# Mutating a minibinder against the pseudouridine synthase RluA

The target is the dual-specificity RNA pseudouridine synthase RluA from Litorimonas.

Target sequence: MYSLPVYDRPFSYTPPQTPLIIIAENESYILVDKPAGLLSVPGKTEPDCMESRVKDYCSDALTIHRLDMATSGLMIFAKTKAAQRHLGLQFEKRQLKKTYLADITGLPSEPSGRVNLPIWTDWPNRPRQMIDFDKGRRAVTDWTVIQADITRHKARISLHPITGRSHQLRLHMACLGHAILGDRLYASDTVYNQSHRLNLHAHALSFREPDGGAWVTYQADCPF

Starting binder sequence: QYIFYIFYILDEEEFPLFVKFVIEYQKKHGFDNDDGDDEEYRKKFYKKLKELFVLFLELRKKLQ

Structure prediction before any mutation:
């Protein structure tokens, strides 16, 4: 088992009460900007989530994928079963492009890189994930430095997950020694306290439209 | 399972160094490509990582 230190931090689910932000909508899908601190799907005792808010707007909405509760940015919901299958296959077969923005502690020694380290759930410490070379599922992340802040010893990076494992971007960057600022699970107290939120945002999504197959790209402005 | 205990003994300063060492090895030897879910290739690579870990521990002792 290869895992980062476990930090004991109290938690209470207090989702933001901001209006639903719709980036784009047509007959096939609804694209929204999820706020940080809101679950993607209902928790065991937490019904307020992006799924429920989108369904209040459009009762036919169908969930395709998830973001971590602490992550902000683009989520796409299907409006028909056909669209759900079409978009779902693009996620499953890695035929779409996801771009995240993050702030990390420290300055990488290279301008870009790839992390190819397998991920498994740390069951004694759920929901934490760990690097596991025996049981782990394939996990691949490409990263690129956008801007380095030498004075504050931090950087803005873009992240391109090739695979979509739980906490993949957060864990992979923490494993490099470049934990994402404000990361409640994988950052030291110093790095955690450098932001009031997880500085990770699903900034851009590119995919084939269910109707007509055109390649499209949507963006949500980074809020940090 | 037993490979977990080998990697578990690294402290918080050594863990990122070992991860960087693994990544550089992957680049140098072509293990960083996106070959999908080839289980035999993955098992061969993980066996090599165990050998690299042993070498890393030997180098650590020489630097003490």
């Amino acid at each position: 088992m290869y895992s980062l230190p476990v930090y004991d931090r109290p938690f209470s689910y207090t989702p933001p009460q901001t209006p639903l932000i719709i980036i784009a909508e047509n007959e096939s899908y609804i694209l929204v900007d999820k706020p940080a601190g809101l679950l993607s799907v209902p928790g065991k005792t937490e019904p307020d989530c992006m799924e429920s808010r989108v369904k209040d707007y459009c009762s036919d909405a169908l969930t395709i994928h998830r973001l971590d509760m602490a992550t902000s940015g683009l989520m796409i919901f299907a409006k028909t079963k056909a669209a759900q299958r079409h978009l779902g296959l693009q996620f499953e077969k890695r035929q779409l492009k996801k771009t995240y923005l993050a702030d990390i502690t420290g300055l990488p020694s290279e301008p870009s890189g790839r992390v190819n380290l397998p991920i498994w759930t740390d069951w004694p410490n759920r929901p934490r994930q760990m690097i596991d070379f025996d049981k782990g599922r394939r996990a691949v992340t490409d990263w690129t430095v956008i801007q380095a802040d030498i004075t504050r010893h931090k950087a803005r990076i873009s992240l391109h997950p090739i695979t979509g494992r739980s906490h993949q971007l957060r864990l992979h960057m923490a494993c490099l020694g470049h934990a994402i600022l404000g990361d409640r699970l994988y950052a030291s107290d110093t790095v955690y306290n450098q932001s009031h939120r997880l500085n990770l945002h699903a900034h851009a999504l590119s995919f084939r439209e269910p109707d007509g197959g055109a390649w499209v790209t949507y963006q949500a402005d980074c809020p940090f | 399972q037993y490979i977990f205990y080998i990697f578990y003994i690294l402290d918080e300063e050594e863990f990122p160094l070992f991860v960087k060492f693994v990544i550089e090895y992957q680049k140098k030897h072509g293990f960083d490509n996106d070959d999908g879910d080839d289980e035999e290739y993955r098992k061969k690579f993980y066996k090599k990582l165990k050998e690299l870990f042993v070498l890393f521990l030997e180098l650590r002792k020489k630097l003490q």

All structures and outcomes here are computed rather than measured, with each design judged at its predicted interface.

## What comes of glycine in place of Glu12, lysine in place of Phe18 and tyrosine in place of Leu49?

These binder mutations are predicted to be harmful. Neither this design nor the starting one docks convincingly, so contacts cannot explain the loss. The starting design stays.

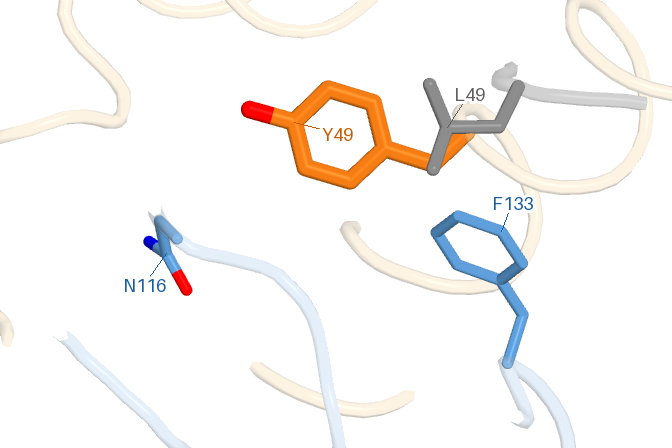
Tyrosine (orange) in place of the binder's Leu49 (gray), with target Asn116 and Phe133 in blue. Each close-up shows one of several predicted models, with close polar atoms joined by dashes; some don't hold up in repeat predictions, and the text doesn't count them.

## What about phenylalanine in place of both Tyr5 and Tyr46?

Removing the two hydroxyl groups is predicted to be harmless. The binder's placement remains uncertain, and neither mutation is kept.

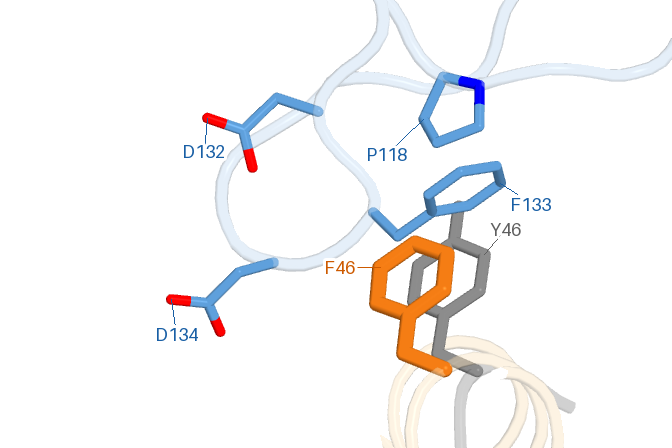
Phenylalanine in place of Tyr46, with target Pro118, Asp132, Phe133 and Asp134.

## How do asparagine in place of Ile3 and glutamine in place of Lys20 fare?

Predicted binding hardly changes. With neutral amides replacing a hydrophobic side chain and a charged one, the binder still lacks a reliable position. The starting design remains.

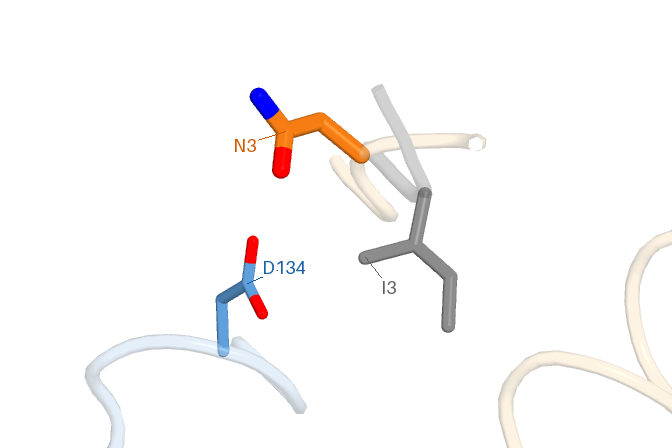
Asparagine in place of Ile3, with target Asp134.

## What follows from leucine in place of Tyr8, glutamine in place of Pro16 and alanine in place of Asp34?

The trio is predicted to be tolerated, and is not kept. Proline often disturbs helices, but removing it from the binder's second helix yields no well-defined complex in this combination.

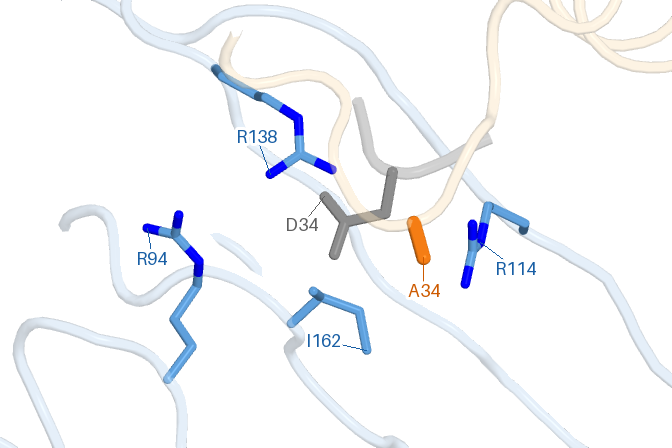
Alanine in place of Asp34, with target Arg94, Arg114, Arg138 and Ile162.

## And glutamate in place of Asp34 with glutamine in place of Gly36?

The predicted effect is neutral. Both mutations enlarge residues in a binder loop without settling where it docks, and both are set aside.

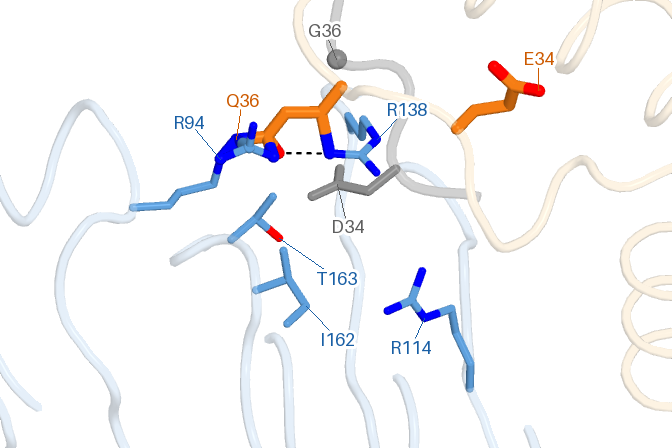
Glutamate in place of Asp34 and glutamine in place of Gly36, with target Arg94, Arg114, Arg138 and Ile162.

## What do asparagine in place of Asp32, isoleucine in place of Tyr46 and glycine in place of Leu49 do?

They bring neither a predicted gain nor a loss. These changes to the binder's loop and third helix leave no trustworthy contacts to interpret, and the starting sequence is still the best design so far.

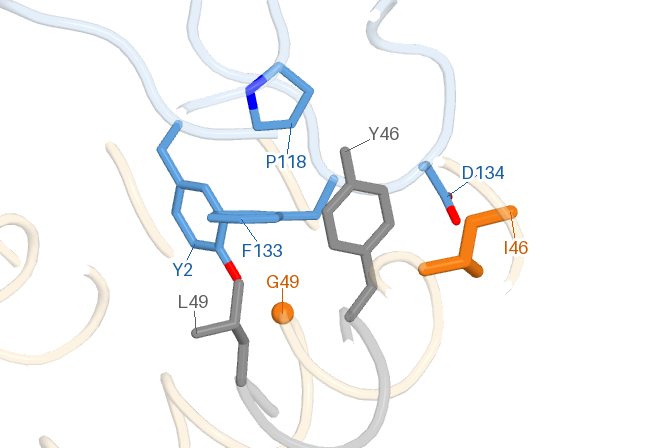
Isoleucine in place of Tyr46 and glycine in place of Leu49, with target Tyr2, Pro118, Phe133 and Asp134.

## What happens with histidine in place of Pro16 and isoleucine in place of Leu49?

This pair is predicted to boost binding, and the binder now takes up a definite position. His16, in its second helix, lies against target Cys175, Leu176 and Gly177 and hydrogen bonds to the Cys175 backbone. Ile49, in its third helix, rests on target Phe133.

Histidine offers a hydrogen-bonding ring that proline lacks, while isoleucine's branched hydrocarbon suits an aromatic surface. Each helix may thus gain a foothold, though the two contributions cannot be separated. This becomes the best design so far.

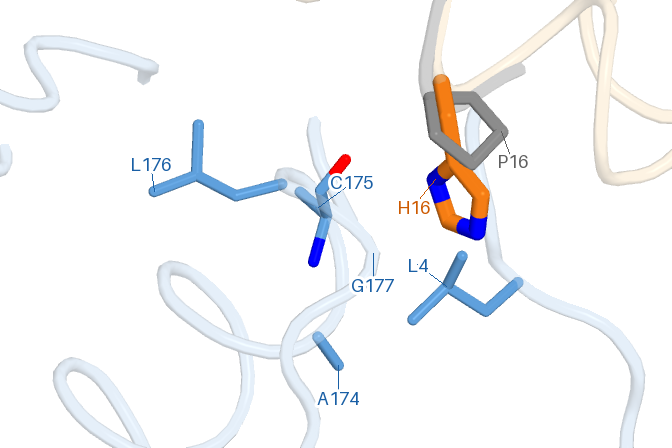
Histidine in place of Pro16, with target Ala174, Cys175, Leu176 and Gly177.

## How about histidine in place of Tyr5 and leucine in place of Ile6?

Together they are predicted to be harmless. Binder Tyr5 only grazes target Tyr2, as Ile6 does target Phe133, and neither replacement keeps a lasting contact, so there is probably little to lose. Binder Asp34 newly meets target Ile162, but the design is not adopted.

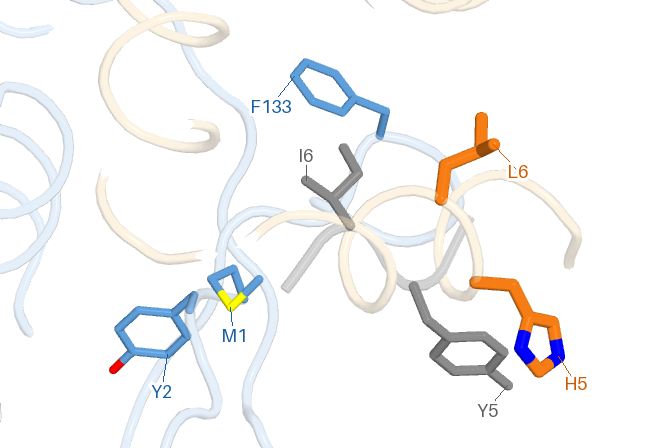
Leucine in place of Ile6 and histidine in place of Tyr5, with target Met1, Tyr2 and Phe133.

## What comes of tyrosine in place of both Phe4 and Phe45, plus arginine in place of Tyr46?

The result is a predicted gain, and the binder shifts on the target. Where Phe45 only brushes target Asn116, Tyr45 hydrogen bonds to its backbone and leans on target Pro118 and Phe133. Arg46 gives up the old tyrosine's packing against those two residues for a salt bridge to target Asp134 and a hydrogen bond to its backbone.

Binder position 4 loses touch with target Tyr2, which Phe15 now meets, and binder Gln26 reaches target Asn116. Plausibly, position 45 takes over the aromatic packing while position 46 adds a complementary charge. All three mutations carry forward.

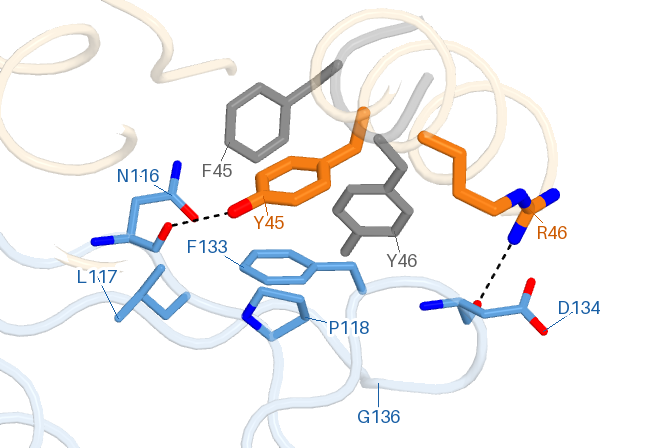
Arginine in place of Tyr46 and tyrosine in place of Phe45, with target Asn116, Pro118, Phe133 and Asp134.

## How do lysine in place of Phe7, glutamate in place of Ile23 and tryptophan in place of Phe31 fare?

The combination is predicted to be advantageous. Binder Ile23 sits against target Leu117 and Leu176, whereas Glu23 lies along target Gly113, Arg114 and Trp143, hydrogen bonding to Trp143 and the Arg114 backbone. Lys7 meets target Met1 instead of Tyr2 and Asp132, and Trp31 loses a faint contact with target Asn116.

Elsewhere, binder His16 and Val19 gain packing against target Leu176, and Ile6 against target Phe133, while Gln26 lets go of target Asn116. Glutamate's ability to accept hydrogen bonds from a target strand may contribute, but it is not tested alone. All three are kept.

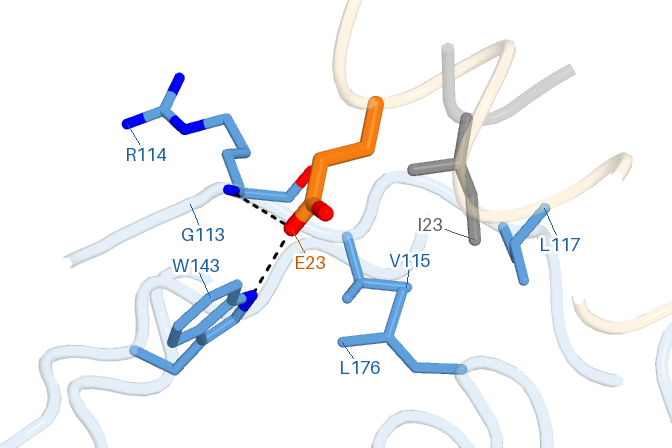
Glutamate in place of Ile23, with target Gly113, Arg114, Leu117, Trp143 and Leu176.

## What about tryptophan in place of Asp32, valine in place of Asp35 and glutamine in place of Tyr41?

This design is predicted to be severely damaging and no longer docks reliably. In the best design so far, Asp32 skims target Arg114, Asp35 skims target Arg138, and Tyr41 presses against that same Arg138. Stripping two negative charges and an aromatic ring from beside these arginines could explain the loss, though no single mutation can be blamed. All are dropped.

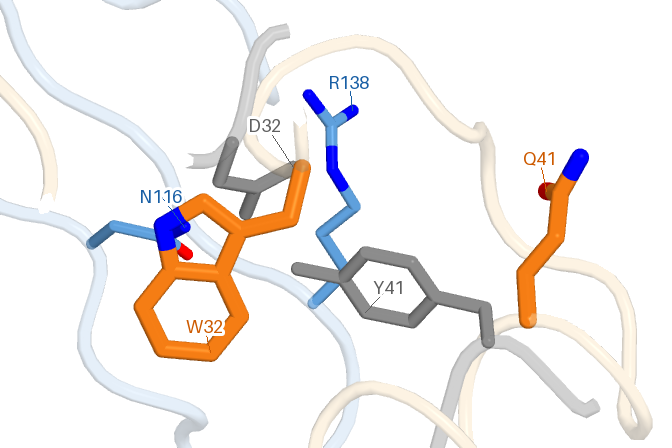
Glutamine in place of Tyr41 and tryptophan in place of Asp32, with target Asn116 and Arg138.

## What does glutamine in place of Arg42 do?

This lone mutation is predicted to stabilize the complex. Arg42, in the binder's third helix, holds a positive charge close to target Arg137. Neutral Gln42 instead nestles against that arginine and hydrogen bonds to the backbone of target Arg138, so the benefit probably comes from exchanging repulsion for a polar contact.

The binder also shifts. Its Phe15 and Phe18 reach target Leu117, His16 moves its hydrogen bond from the backbone of target Cys175 to that of Gly177, and Glu23 loses its bond to target Trp143. Gln42 joins the best design so far.

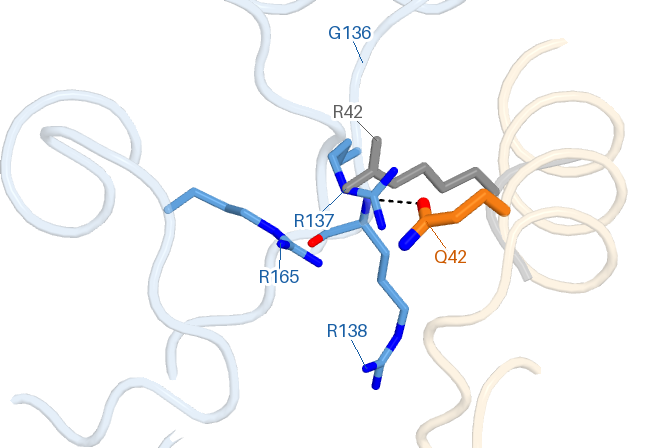
Glutamine in place of Arg42, with the previous binder overlaid on the new pose and target Gly136, Arg137, Arg138 and Arg165.

## And lysine in place of Tyr8 with glycine in place of Ile49?

The pair is predicted to diminish binding. Binder position 8 has no consistent target contact either way, but Ile49 covers target Pro118 and Phe133, while glycine scarcely reaches Phe133. Binder Phe15 and Phe18 also leave target Leu117, although new contacts form elsewhere.

Glycine here made no evident difference in an earlier combination, which had no defined interface to lose. Now it likely costs hydrophobic packing and may loosen the helix. Neither mutation is kept.

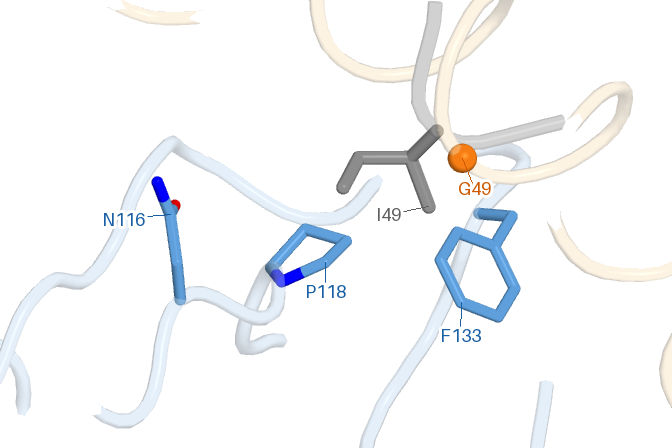
Glycine in place of Ile49, with target Asn116, Pro118 and Phe133.

## What follows from lysine in place of Val19, asparagine in place of Asp35 and proline in place of Arg46?

The outcome is a large predicted loss, with no dependable placement left. Beforehand, binder Val19 sits among target Val115, Leu117, Cys175 and Leu176, and Asp35 forms salt bridges with target Arg94 and Arg138. Arg46 hydrogen bonds to the target backbone at Asp134 and Gly136.

Any of the three could be responsible: lysine brings charge to a hydrophobic patch, asparagine cannot form salt bridges, and proline removes a long polar side chain while straining a helix. The design is discarded.

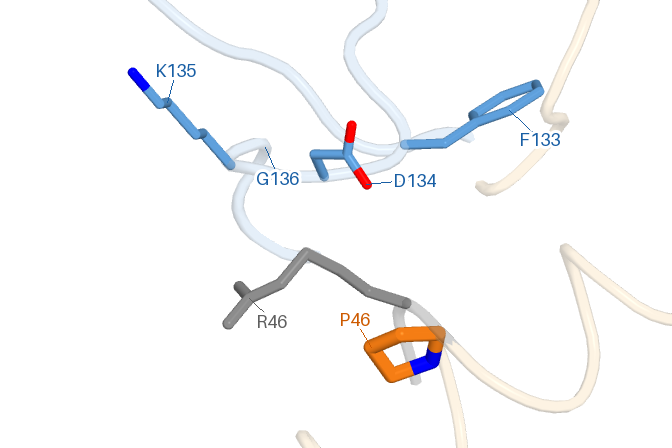
Proline in place of Arg46, overlaid on the earlier design's pose, with target Phe133, Asp134, Lys135 and Gly136.

## What happens with aspartate in place of Tyr5?

The mutation is predicted to be tolerated. Both the large ring and the small acid make only glancing contact with target Met1, suggesting that this binder position matters little to the interface. Tyr5 stays.

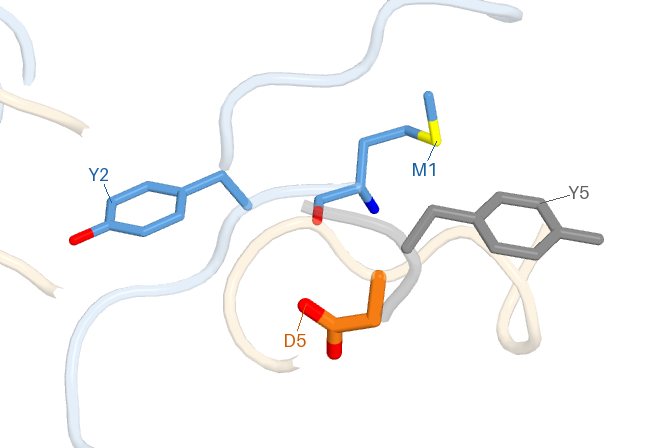
Aspartate in place of Tyr5, with target Met1 and Tyr2.

## How about arginine in place of Tyr2, glutamate in place of Asp37 and tryptophan in place of Glu39?

Predicted binding stays about level. Binder position 2 loses marginal contacts with target Asp132 and Asp134, and Trp39 forfeits a salt bridge to target Arg137. Glu37 also loses hold of Arg137 but still pairs with target Arg94 and Arg165. Retaining that negative charge may be enough. The best design so far is unchanged.

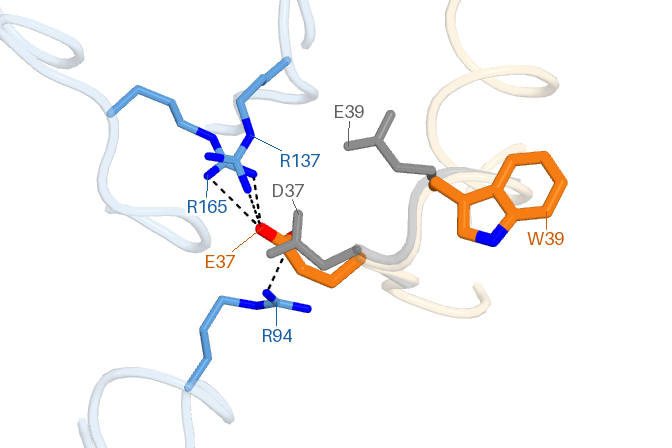
Glutamate in place of Asp37 and tryptophan in place of Glu39, with target Arg94, Arg137 and Arg165.

## What do aspartate in place of Ile3, serine in place of Lys7 and methionine in place of Glu23 do?

The set is predicted to be harmless. Binder position 3 exchanges packing against target Met130 for hydrogen bonds to the target backbone at Met1, Phe133 and Asp134, but its new charge sits near acidic target Asp132 and Asp134. Ser7 only grazes target Tyr2, on which Lys7 rests.

Met23 loses the hydrogen bond to the backbone of target Arg114 while adding hydrophobic contact with target Val115, Trp143 and Leu176. These trades appear to cancel, and none is carried forward.

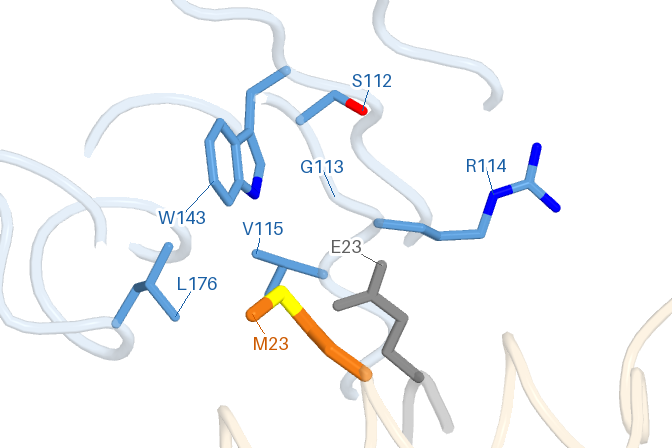
Methionine in place of Glu23, with target Gly113, Arg114, Val115, Trp143 and Leu176.

## The best design overall

The best design is the one completed by glutamine in place of Arg42. It also carries Tyr4, Lys7, His16, Glu23, Trp31, Tyr45, Arg46 and Ile49. Its interface is modelled with confidence, and its predicted gain over the start is large.

Final binder sequence: QYIYYIKYILDEEEFHLFVKFVEEYQKKHGWDNDDGDDEEYQKKYRKKIKELFVLFLELRKKLQ

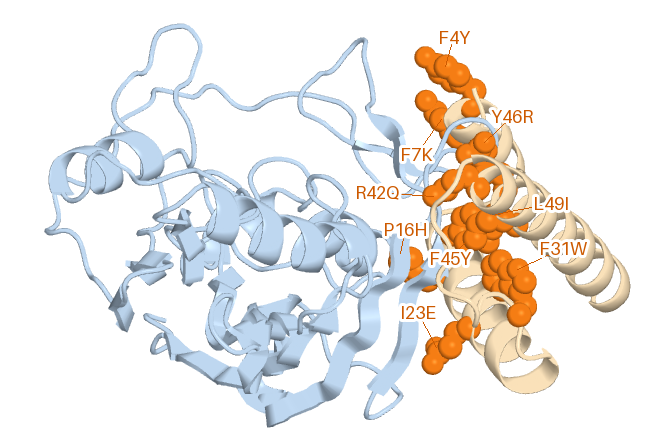
The final complex, with the target pale blue, the binder pale orange and side chains that differ from the start as orange spheres.

## What this target wants from a binder

The predictions favor a hydrophobic center spread over two helices. Binder Phe15, Phe18 and Val19 gather around target Leu117, while Ile49 and Phe53 meet target Phe133. Around them, the favored side chains both pack and hydrogen bond to the target backbone: histidine at 16, glutamine at 42, tyrosine at 45 and arginine at 46.

They also favor matched charges, with the binder's acidic loop (Asp32, Asp35 and Asp37) facing target Arg94, Arg137, Arg138 and Arg165, and binder Lys50 pairing with target Asp134. Binder position 5 is permissive, and position 23 appears to accept glutamate or methionine.

The clearest thing to avoid is a positive charge at binder position 42, beside target Arg137. On the less certain evidence of combined mutations, the predictions also disfavor lysine at 19, proline at 46, glycine at 49, and losing the loop's acids or the ring of Tyr41.